# Mutations in a minibinder directed at an HNH endonuclease

The binder covered a largely helical surface of an HNH endonuclease, where exposed aromatic and aliphatic side chains lay among polar and charged ones. The starting design, a minibinder of 63 residues, lay against this surface mainly through its first helix, with some contact from its third. All structures and effects on binding described here were model predictions, not measurements.

Target sequence: MQTFLPYRSFVYSARVLDRQRLGKQRVETMQIMTALVEGTGWIHHPVTKMWRGYENSLMSYQYAICGEWVRRGYVDNVCLDKTLALFQSLPRNRRQPQDPHWLGKKKVHSSHRRNLLRKDPEWYGQFNWPEAPSTEPDYFYPQPLEI

Starting binder sequence: MLTELEQNMLYYLTAKAIQDYKNGKFSMEKAYKAKKKNYSVVIGSSEFDELYKIEEKLLKEVL

Folding the sequences together gives this model.
Amino acid sequence: MQTFLPYRSFVYSARVLDRQRLGKQRVETMQIMTALVEGTGWIHHPVTKMWRGYENSLMSYQYAICGEWVRRGYVDNVCLDKTLALFQSLPRNRRQPQDPHWLGKKKVHSSHRRNLLRKDPEWYGQFNWPEAPSTEPDYFYPQPLEI
Amino acid sequence: MLTELEQNMLYYLTAKAIQDYKNGKFSMEKAYKAKKKNYSVVIGSSEFDELYKIEEKLLKEVL
Repeated sequence: MQTFLPYRSFVYSARVLDRQRLGKQRVETMQIMTALVEGTGWIHHPVTKMWRGYENSLMSYQYAICGEWVRRGYVDNVCLDKTLALFQSLPRNRRQPQDPHWLGKKKVHSSHRRNLLRKDPEWYGQFNWPEAPSTEPDYFYPQPLEI
Repeated sequence: MLTELEQNMLYYLTAKAIQDYKNGKFSMEKAYKAKKKNYSVVIGSSEFDELYKIEEKLLKEVL
């Protein structure tokens, strides 16, 4: 389970995902928000921990993911609406804009590109990324800040 | 200025509006019938051309 970000930009990241990964990303992003808000499901997963405290940014990511899904002609009946309802149920102080501390760091985005190149080298090879595909699953999860 | 959340919300809403137009949810017949119910939201083909242009700008200029 990962929030794929081959780029710092959420929209550009969404636009390069293959159909299968883009479609599944809507569900997984909803599941991460569920864990952050309701404290159920994937609460201990490293991907959930890296978005804790960044729920506004995660909501923005889901808009980009679901926006690209719809732009490609597919339907999203549930994932965006459920994610938004969860986010809006948070107190105002947890809904404030704040970029994840790891967002924009080359190591983070490069690791995601390497994993995508491993998963589907034909599809991701077209983007002229400089990285070699990873040889095994390399799910780099930035550590939470001690804040 | 728009926050990143607001920008990406608009990205989604623009994509949704274009999709609804292509699927016939914004037809002149449906818009005309909606007006008879005291709610009048009419979006024609020229408005959707502008939405495509806004979508491109959102991708390149704002994001």

All mutations were in the binder. Each variant was made from, and compared with, the current lead, which was initially the starting design.

## K16E/E55D

The K16E/E55D variant was predicted to be far less able to bind the target. Binder K16, in helix 1, had rested against target V70, and E55, in helix 3, against target R71. Shorter side chains and a reversed charge at position 16 may have disturbed these contacts, but the variant could not be placed reliably on the target, so the cause remained uncertain.

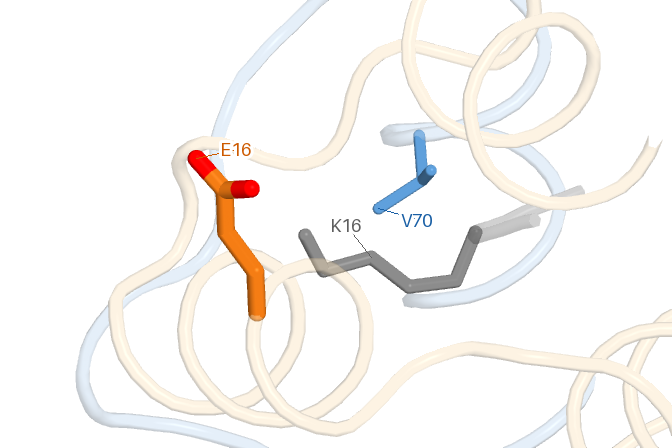
K16E near target V70, with the variant laid onto the earlier pose (old side chain gray, new side chain orange, target residues blue). In every panel, a dashed line is a polar contact in that particular model; the discussion ignores those that don't recur across predictions.

## Y11F/K60R

Against the current lead, Y11F/K60R likely tied on binding and was not kept. Binder Y11, in helix 1, had packed against target V11, G67 and E68 and hydrogen-bonded to R15 and E68. Phenylalanine lost those bonds but kept the packing and extended it to target A64 and R71, suggesting that the ring mattered more than the hydroxyl. Binder R60 only grazed target Y12.

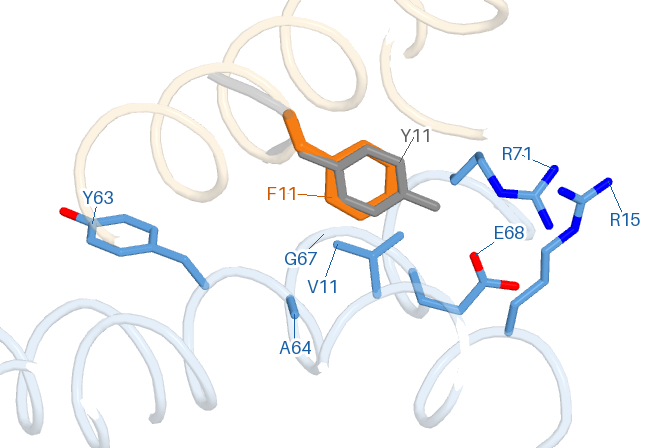
Y11F among target V11, R15, A64, G67, E68 and R71.

## Y12M/Q19M

With Y12M/Q19M, the complex was predicted to form far less readily. In helix 1, binder Y12 had lain across target Y63, C66, G67 and L80, while Q19 had hydrogen-bonded to the backbone of target V70 and Y74. Methionine offered neither a broad ring nor an amide. No dependable binding geometry emerged, and the two effects could not be separated.

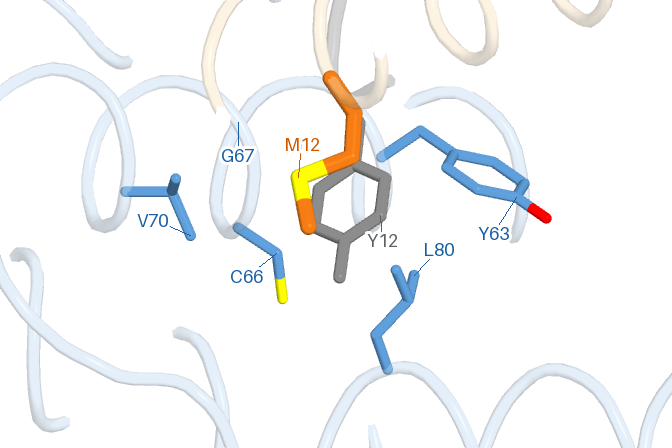
Y12M beside target Y63, C66, G67, V70 and L80.

## E4D/N38H

With E4D/N38H, predicted affinity rose, and the variant became the current lead. Binder D4 kept a backbone hydrogen bond to target S60 but gave up the glutamate's salt bridge to R8 and packing against F10. In helix 2, where N38 had made no lasting contact, histidine hydrogen-bonded to target Y63 and packed against Y63, L80 and L84. Binder K37 also paired with target D81, and binder V41 met target L84 and Q88. Recruiting helix 2 plausibly outweighed the losses at position 4.

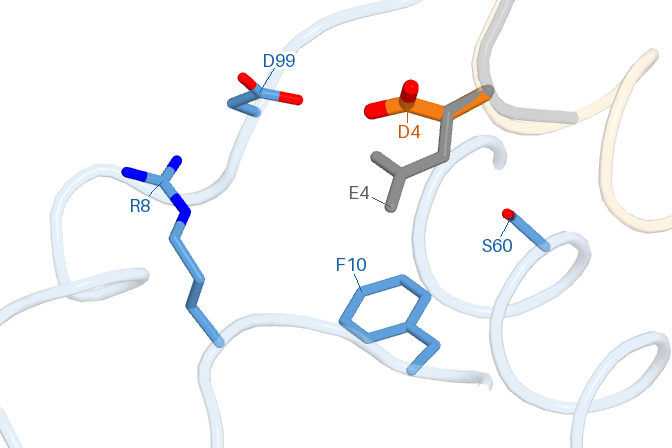
E4D with target R8, F10, S60 and D99.

## L5I/Y39H

Once L5I/Y39H was made, the binder was expected to grip more loosely than the current lead. Binder I5, in helix 1, touched the same target residues as leucine (N56, M59, S60, Y63 and F87), and position 39 stayed out of contact. Elsewhere, binder H38 lost its hydrogen bond to target Y63, K37 its salt bridge to target D81, and Q19 its bond to the target V70 backbone. The local contacts did not explain these losses.

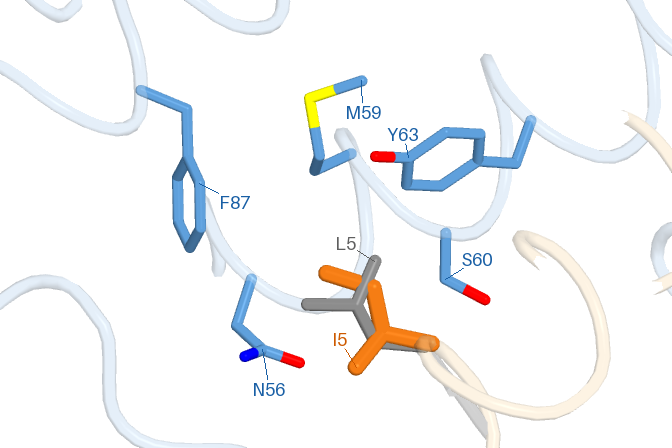
L5I against target N56, M59, S60, Y63 and F87.

## L5K/H38N/V42N/S46R

The L5K/H38N/V42N/S46R variant was predicted to be much less able to bind. Binder K5 left the largely hydrophobic patch around target M59, Y63 and F87 for a salt bridge with D99. Binder N38 lost the histidine's contacts, and loop residues N42 and R46 made no stable ones. The binder shifted, probably because both helices had lost packing around target Y63.

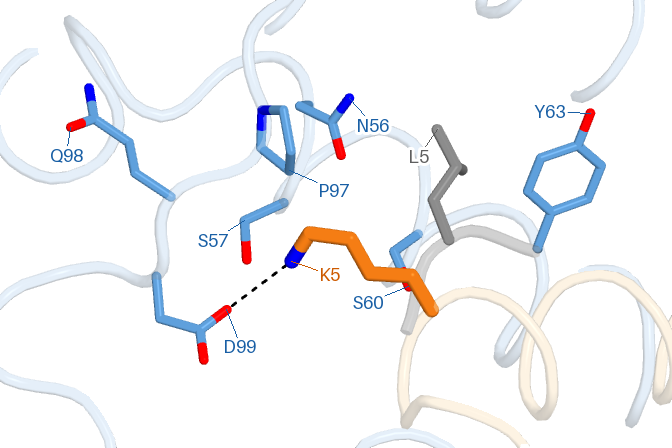
L5K near target N56, S60, Y63, P97 and D99.

## L5I/Y21K

Against the current lead, L5I/Y21K likely won on binding, and both mutations were carried forward. Binder I5 retained the leucine's packing and added a backbone hydrogen bond to target S60, while binder Y11 gained packing and a hydrogen bond with target R71. Position 21 made no lasting contact before or after. Since L5I had also appeared in a losing variant, the gain could not be assigned to isoleucine alone.

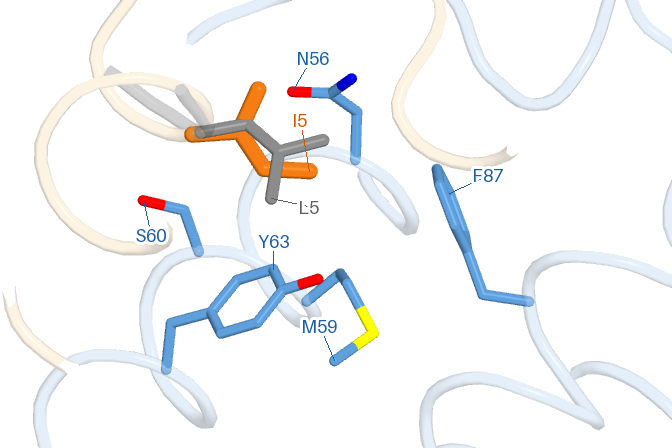
L5I with target N56, M59, S60, Y63 and F87.

## N23K/Y32K/K35L/E55L

With N23K/Y32K/K35L/E55L, the modelled complex formed far more readily, and this variant became the current lead. None of these positions, spread over all three helices, had held a stable target contact in the previous lead, and afterwards only binder K23 brushed target V75. Binder I43, in the loop after helix 2, gained a backbone hydrogen bond to target N56 and packing against P97, while binder I5 lost target F87. The mutations may have acted indirectly through the binder's fold; the contacts hardly explained so large a gain.

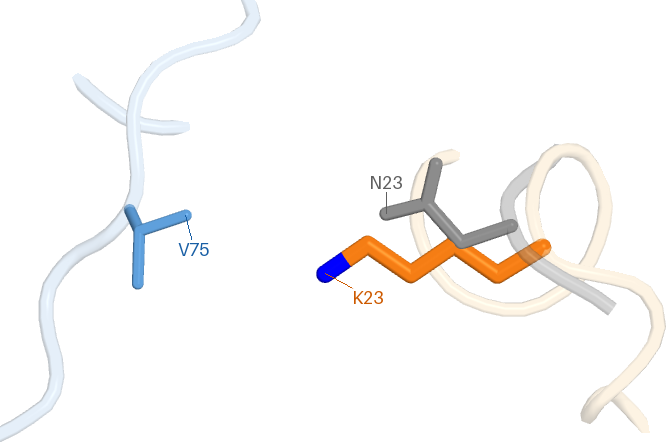
N23K near target V75.

## V41Y/V42F

With V41Y/V42F, computed affinity fell. Binder V41, at the end of helix 2, had packed against target L84, F87 and Q88 and made a backbone hydrogen bond to R95; binder V42 had touched target Y63. Y41 kept none of this, F42 only skimmed target R95, and neighbouring I43 lost its hold on target N56 and P97. The paired aromatic rings were probably too bulky for this site.

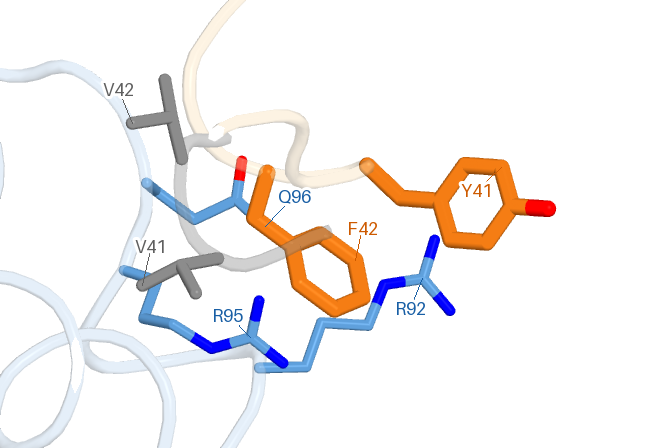
V41Y and V42F near target R92, R95 and Q96, with the old binder laid onto the new pose.

## S27T/E47S

Once S27T/E47S was made, the predicted grip was about as tight as before, and the current lead was retained. Both positions lay in binder loops and made no persistent target contact with either side chain, consistent with their tolerating these changes.

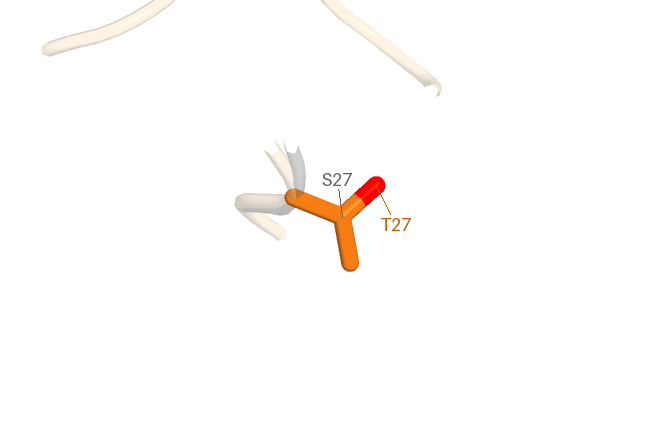
S27T, with no target residue close enough to be drawn.

## N8Q/Y12N/V41A/V42N

The N8Q/Y12N/V41A/V42N variant was predicted to be less able to bind. Binder N8, in helix 1, had hydrogen-bonded to target S60 and its backbone; the longer glutamine instead lay against target V11 and A64. Binder N12 bonded to the target Y63 backbone but covered less surface than tyrosine. Binder A41 and N42 left their former partners for backbone hydrogen bonds with target N56. The binder shifted, and the new polar contacts apparently did not replace the lost ones.

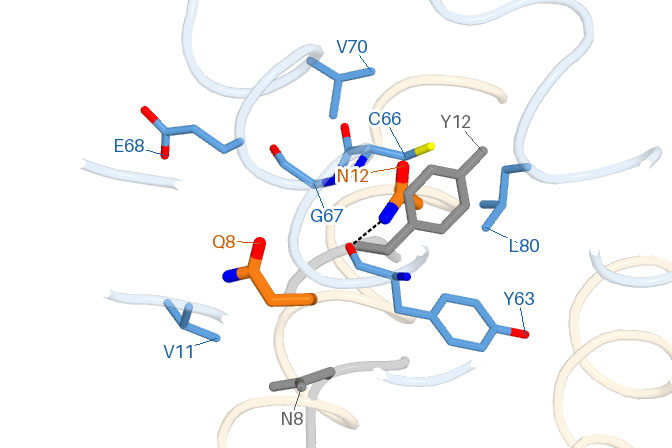
Y12N and N8Q near target V11, Y63, C66, G67 and L80.

## T3Y/V41A

Against the current lead, T3Y/V41A likely tied on binding and was not adopted. Binder A41 lost target F87 but kept L84, Q88 and the backbone bond to R95, so a smaller side chain appeared acceptable. Near the binder's N-terminus, Y3 reached target P97, which threonine had not, while binder I43 lost target N56, Q96 and P97. Gains and losses may have cancelled.

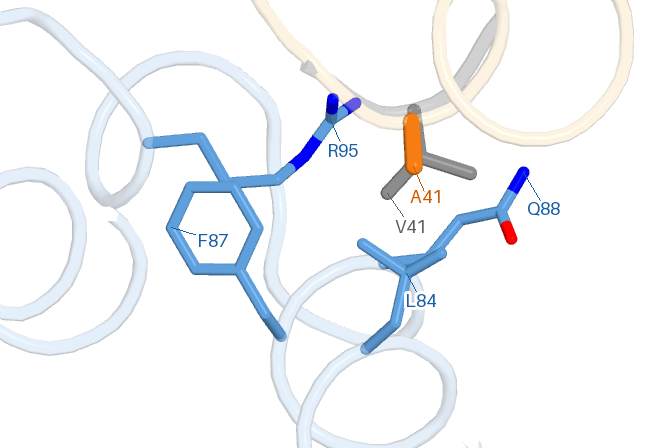
V41A against target L84, F87, Q88 and R95.

## N8Y/Y12W/A15L/V42M

With N8Y/Y12W/A15L/V42M, the complex was expected to form less readily. Binder Y8 traded the hydrogen bonds to target S60 for broad packing, and W12 added target V70 to the tyrosine's contacts. Binder L15 touched target G67 and R71 where alanine had touched V70 and R71; binder M42 stayed on target Y63. Binder D4 and I5 both lost contacts with target S60, suggesting that the added bulk kept helix 1 from seating closely.

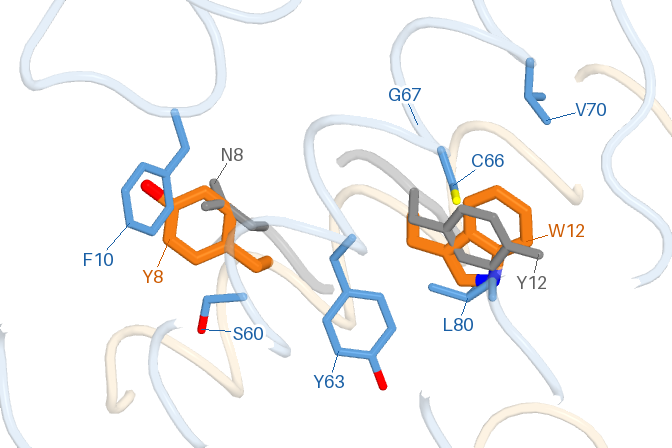
Y12W and N8Y near target F10, S60, Y63, G67, V70 and L80.

## D4E/I5A

With D4E/I5A, predicted affinity stayed about where it was, and the current lead stood. Binder E4 recovered the salt bridge to target R8 and packing against F10. Binder A5 lost target N56, M59 and Y63 but still packed against S60 and made a backbone hydrogen bond to it. The glutamate may have compensated, or a large side chain at position 5 may have been dispensable.

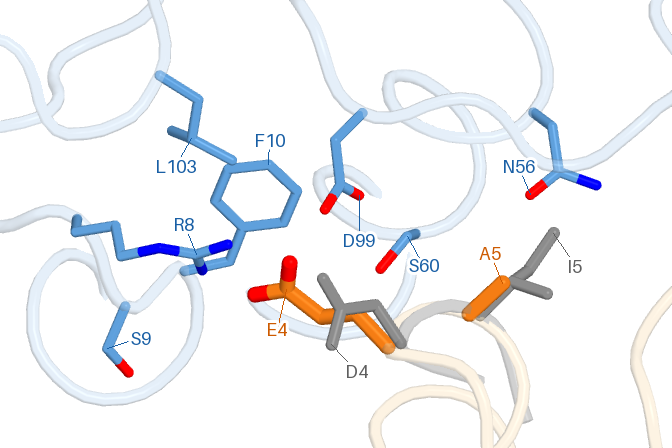
I5A and D4E near target R8, F10, N56, S60 and D99.

## I5R/Q19R

Once I5R/Q19R was made, the modelled grip loosened. Like lysine earlier, binder R5 abandoned target M59 and Y63 for a salt bridge with D99, here also hydrogen-bonding to N56 and the Q98 backbone. Binder D4 and N8 each lost a hydrogen bond to target S60, and R19 lacked the glutamine's bond to the target Y74 backbone. The new ion pair seemingly did not offset losses at both ends of helix 1.

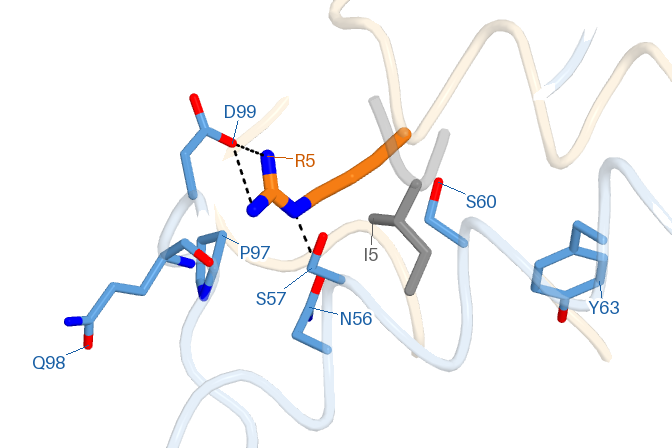
I5R near target N56, S60, Y63, P97, Q98 and D99.

## D4N/I5E/N8D/Y11H

The D4N/I5E/N8D/Y11H variant was predicted to be less able to bind. Binder N4 removed a negative charge near target D99 but lost the backbone bond to S60, and binder E5 put a like charge back near D99 while shedding most of the isoleucine's packing. Binder D8 still hydrogen-bonded to target S60, though not to its backbone. Binder H11 touched only target V11, losing R15, G67, E68 and R71. Any of these changes could have contributed.

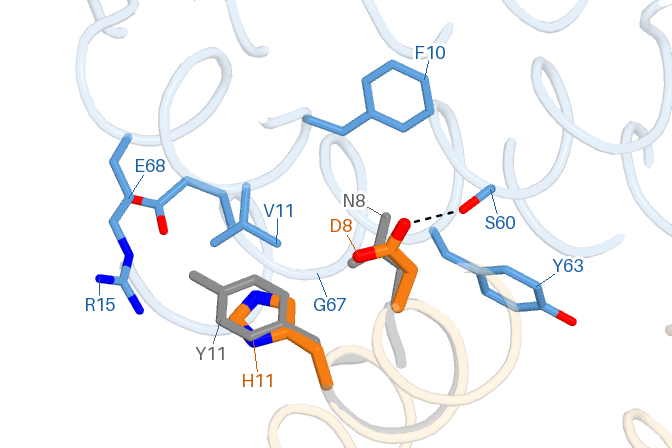
Y11H and N8D near target F10, V11, R15, S60, G67 and E68.

## N8F/M9V

Against the current lead, N8F/M9V likely lost on binding by a wide margin. Binder F8 packed against target F10, V11, S60 and A64 but could not form the asparagine's hydrogen bonds. Binder V9 still touched target Y63, as methionine had. Neighbouring contacts along helix 1 also disappeared, as with tyrosine at position 8. This pointed to crowding by the ring, although valine's lower helix propensity may have contributed.

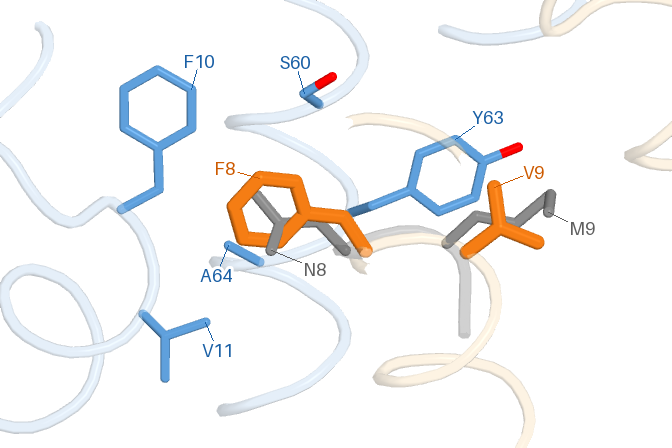
N8F and M9V with target F10, V11, S60, Y63 and A64.

## Y11I/K37P

With Y11I/K37P, the complex was predicted to form less readily. Binder I11 only grazed target V11, giving up the tyrosine's broad packing and hydrogen bonds. Binder P37 replaced the salt bridge to target D81 with a backbone hydrogen bond to Q88, and binder V41 lost target L84, Q88 and R95. Proline may have distorted helix 2, but its effect was not separated from the loss of the ring.

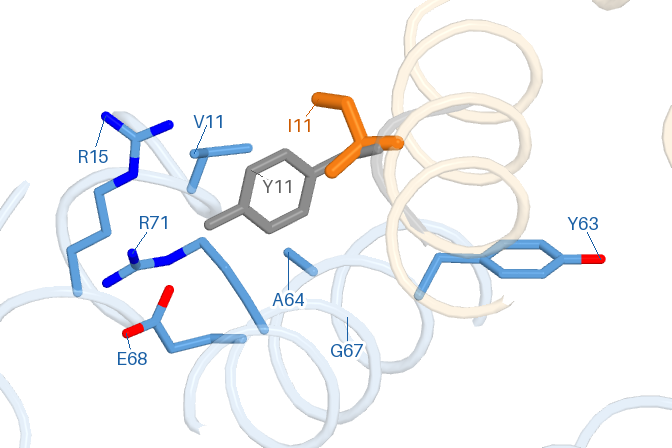
Y11I near target V11, R15, G67, E68 and R71.

## Final design

The best design combined E4D/N38H, L5I/Y21K and N23K/Y32K/K35L/E55L. It was predicted to bind far better than the starting design, with a confidently modelled interface.

Final binder sequence: MLTDIEQNMLYYLTAKAIQDKKKGKFSMEKAKKALKKHYSVVIGSSEFDELYKILEKLLKEVL

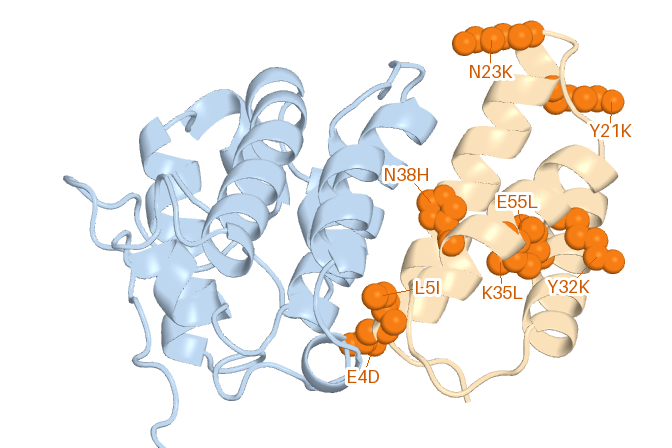
The final complex, with the target pale blue, the binder pale orange and side chains that differ from the start shown as orange spheres.

## What the predictions favored at this surface

Binder helix 1 carried most of the interface. The predictions favored an uncharged aliphatic residue at position 5 near target M59 and Y63, asparagine at 8 to hydrogen-bond with target S60, tyrosine or phenylalanine at 11 over target G67 and E68, and tyrosine at 12 over target Y63 and L80. Either acidic residue served at position 4. Binder A15, K16 and Q19 covered target V70, with Q19 also bonding to the target Y74 backbone.

Helix 2 and the following loop extended the interface. The favored arrangement had binder K37 opposite target D81, H38 on target Y63 and L84, valine or alanine at 41 against target L84 and Q88, V42 on target Y63, and I43 near target P97.

The predictions disfavored charge at binder position 5, larger side chains at 8, histidine or isoleucine at 11, replacement of Y12, paired aromatics at 41 and 42, and proline at 37. Because every variant combined mutations, these preferences were inferences, and additional packing or a new salt bridge did not by itself signal better predicted binding.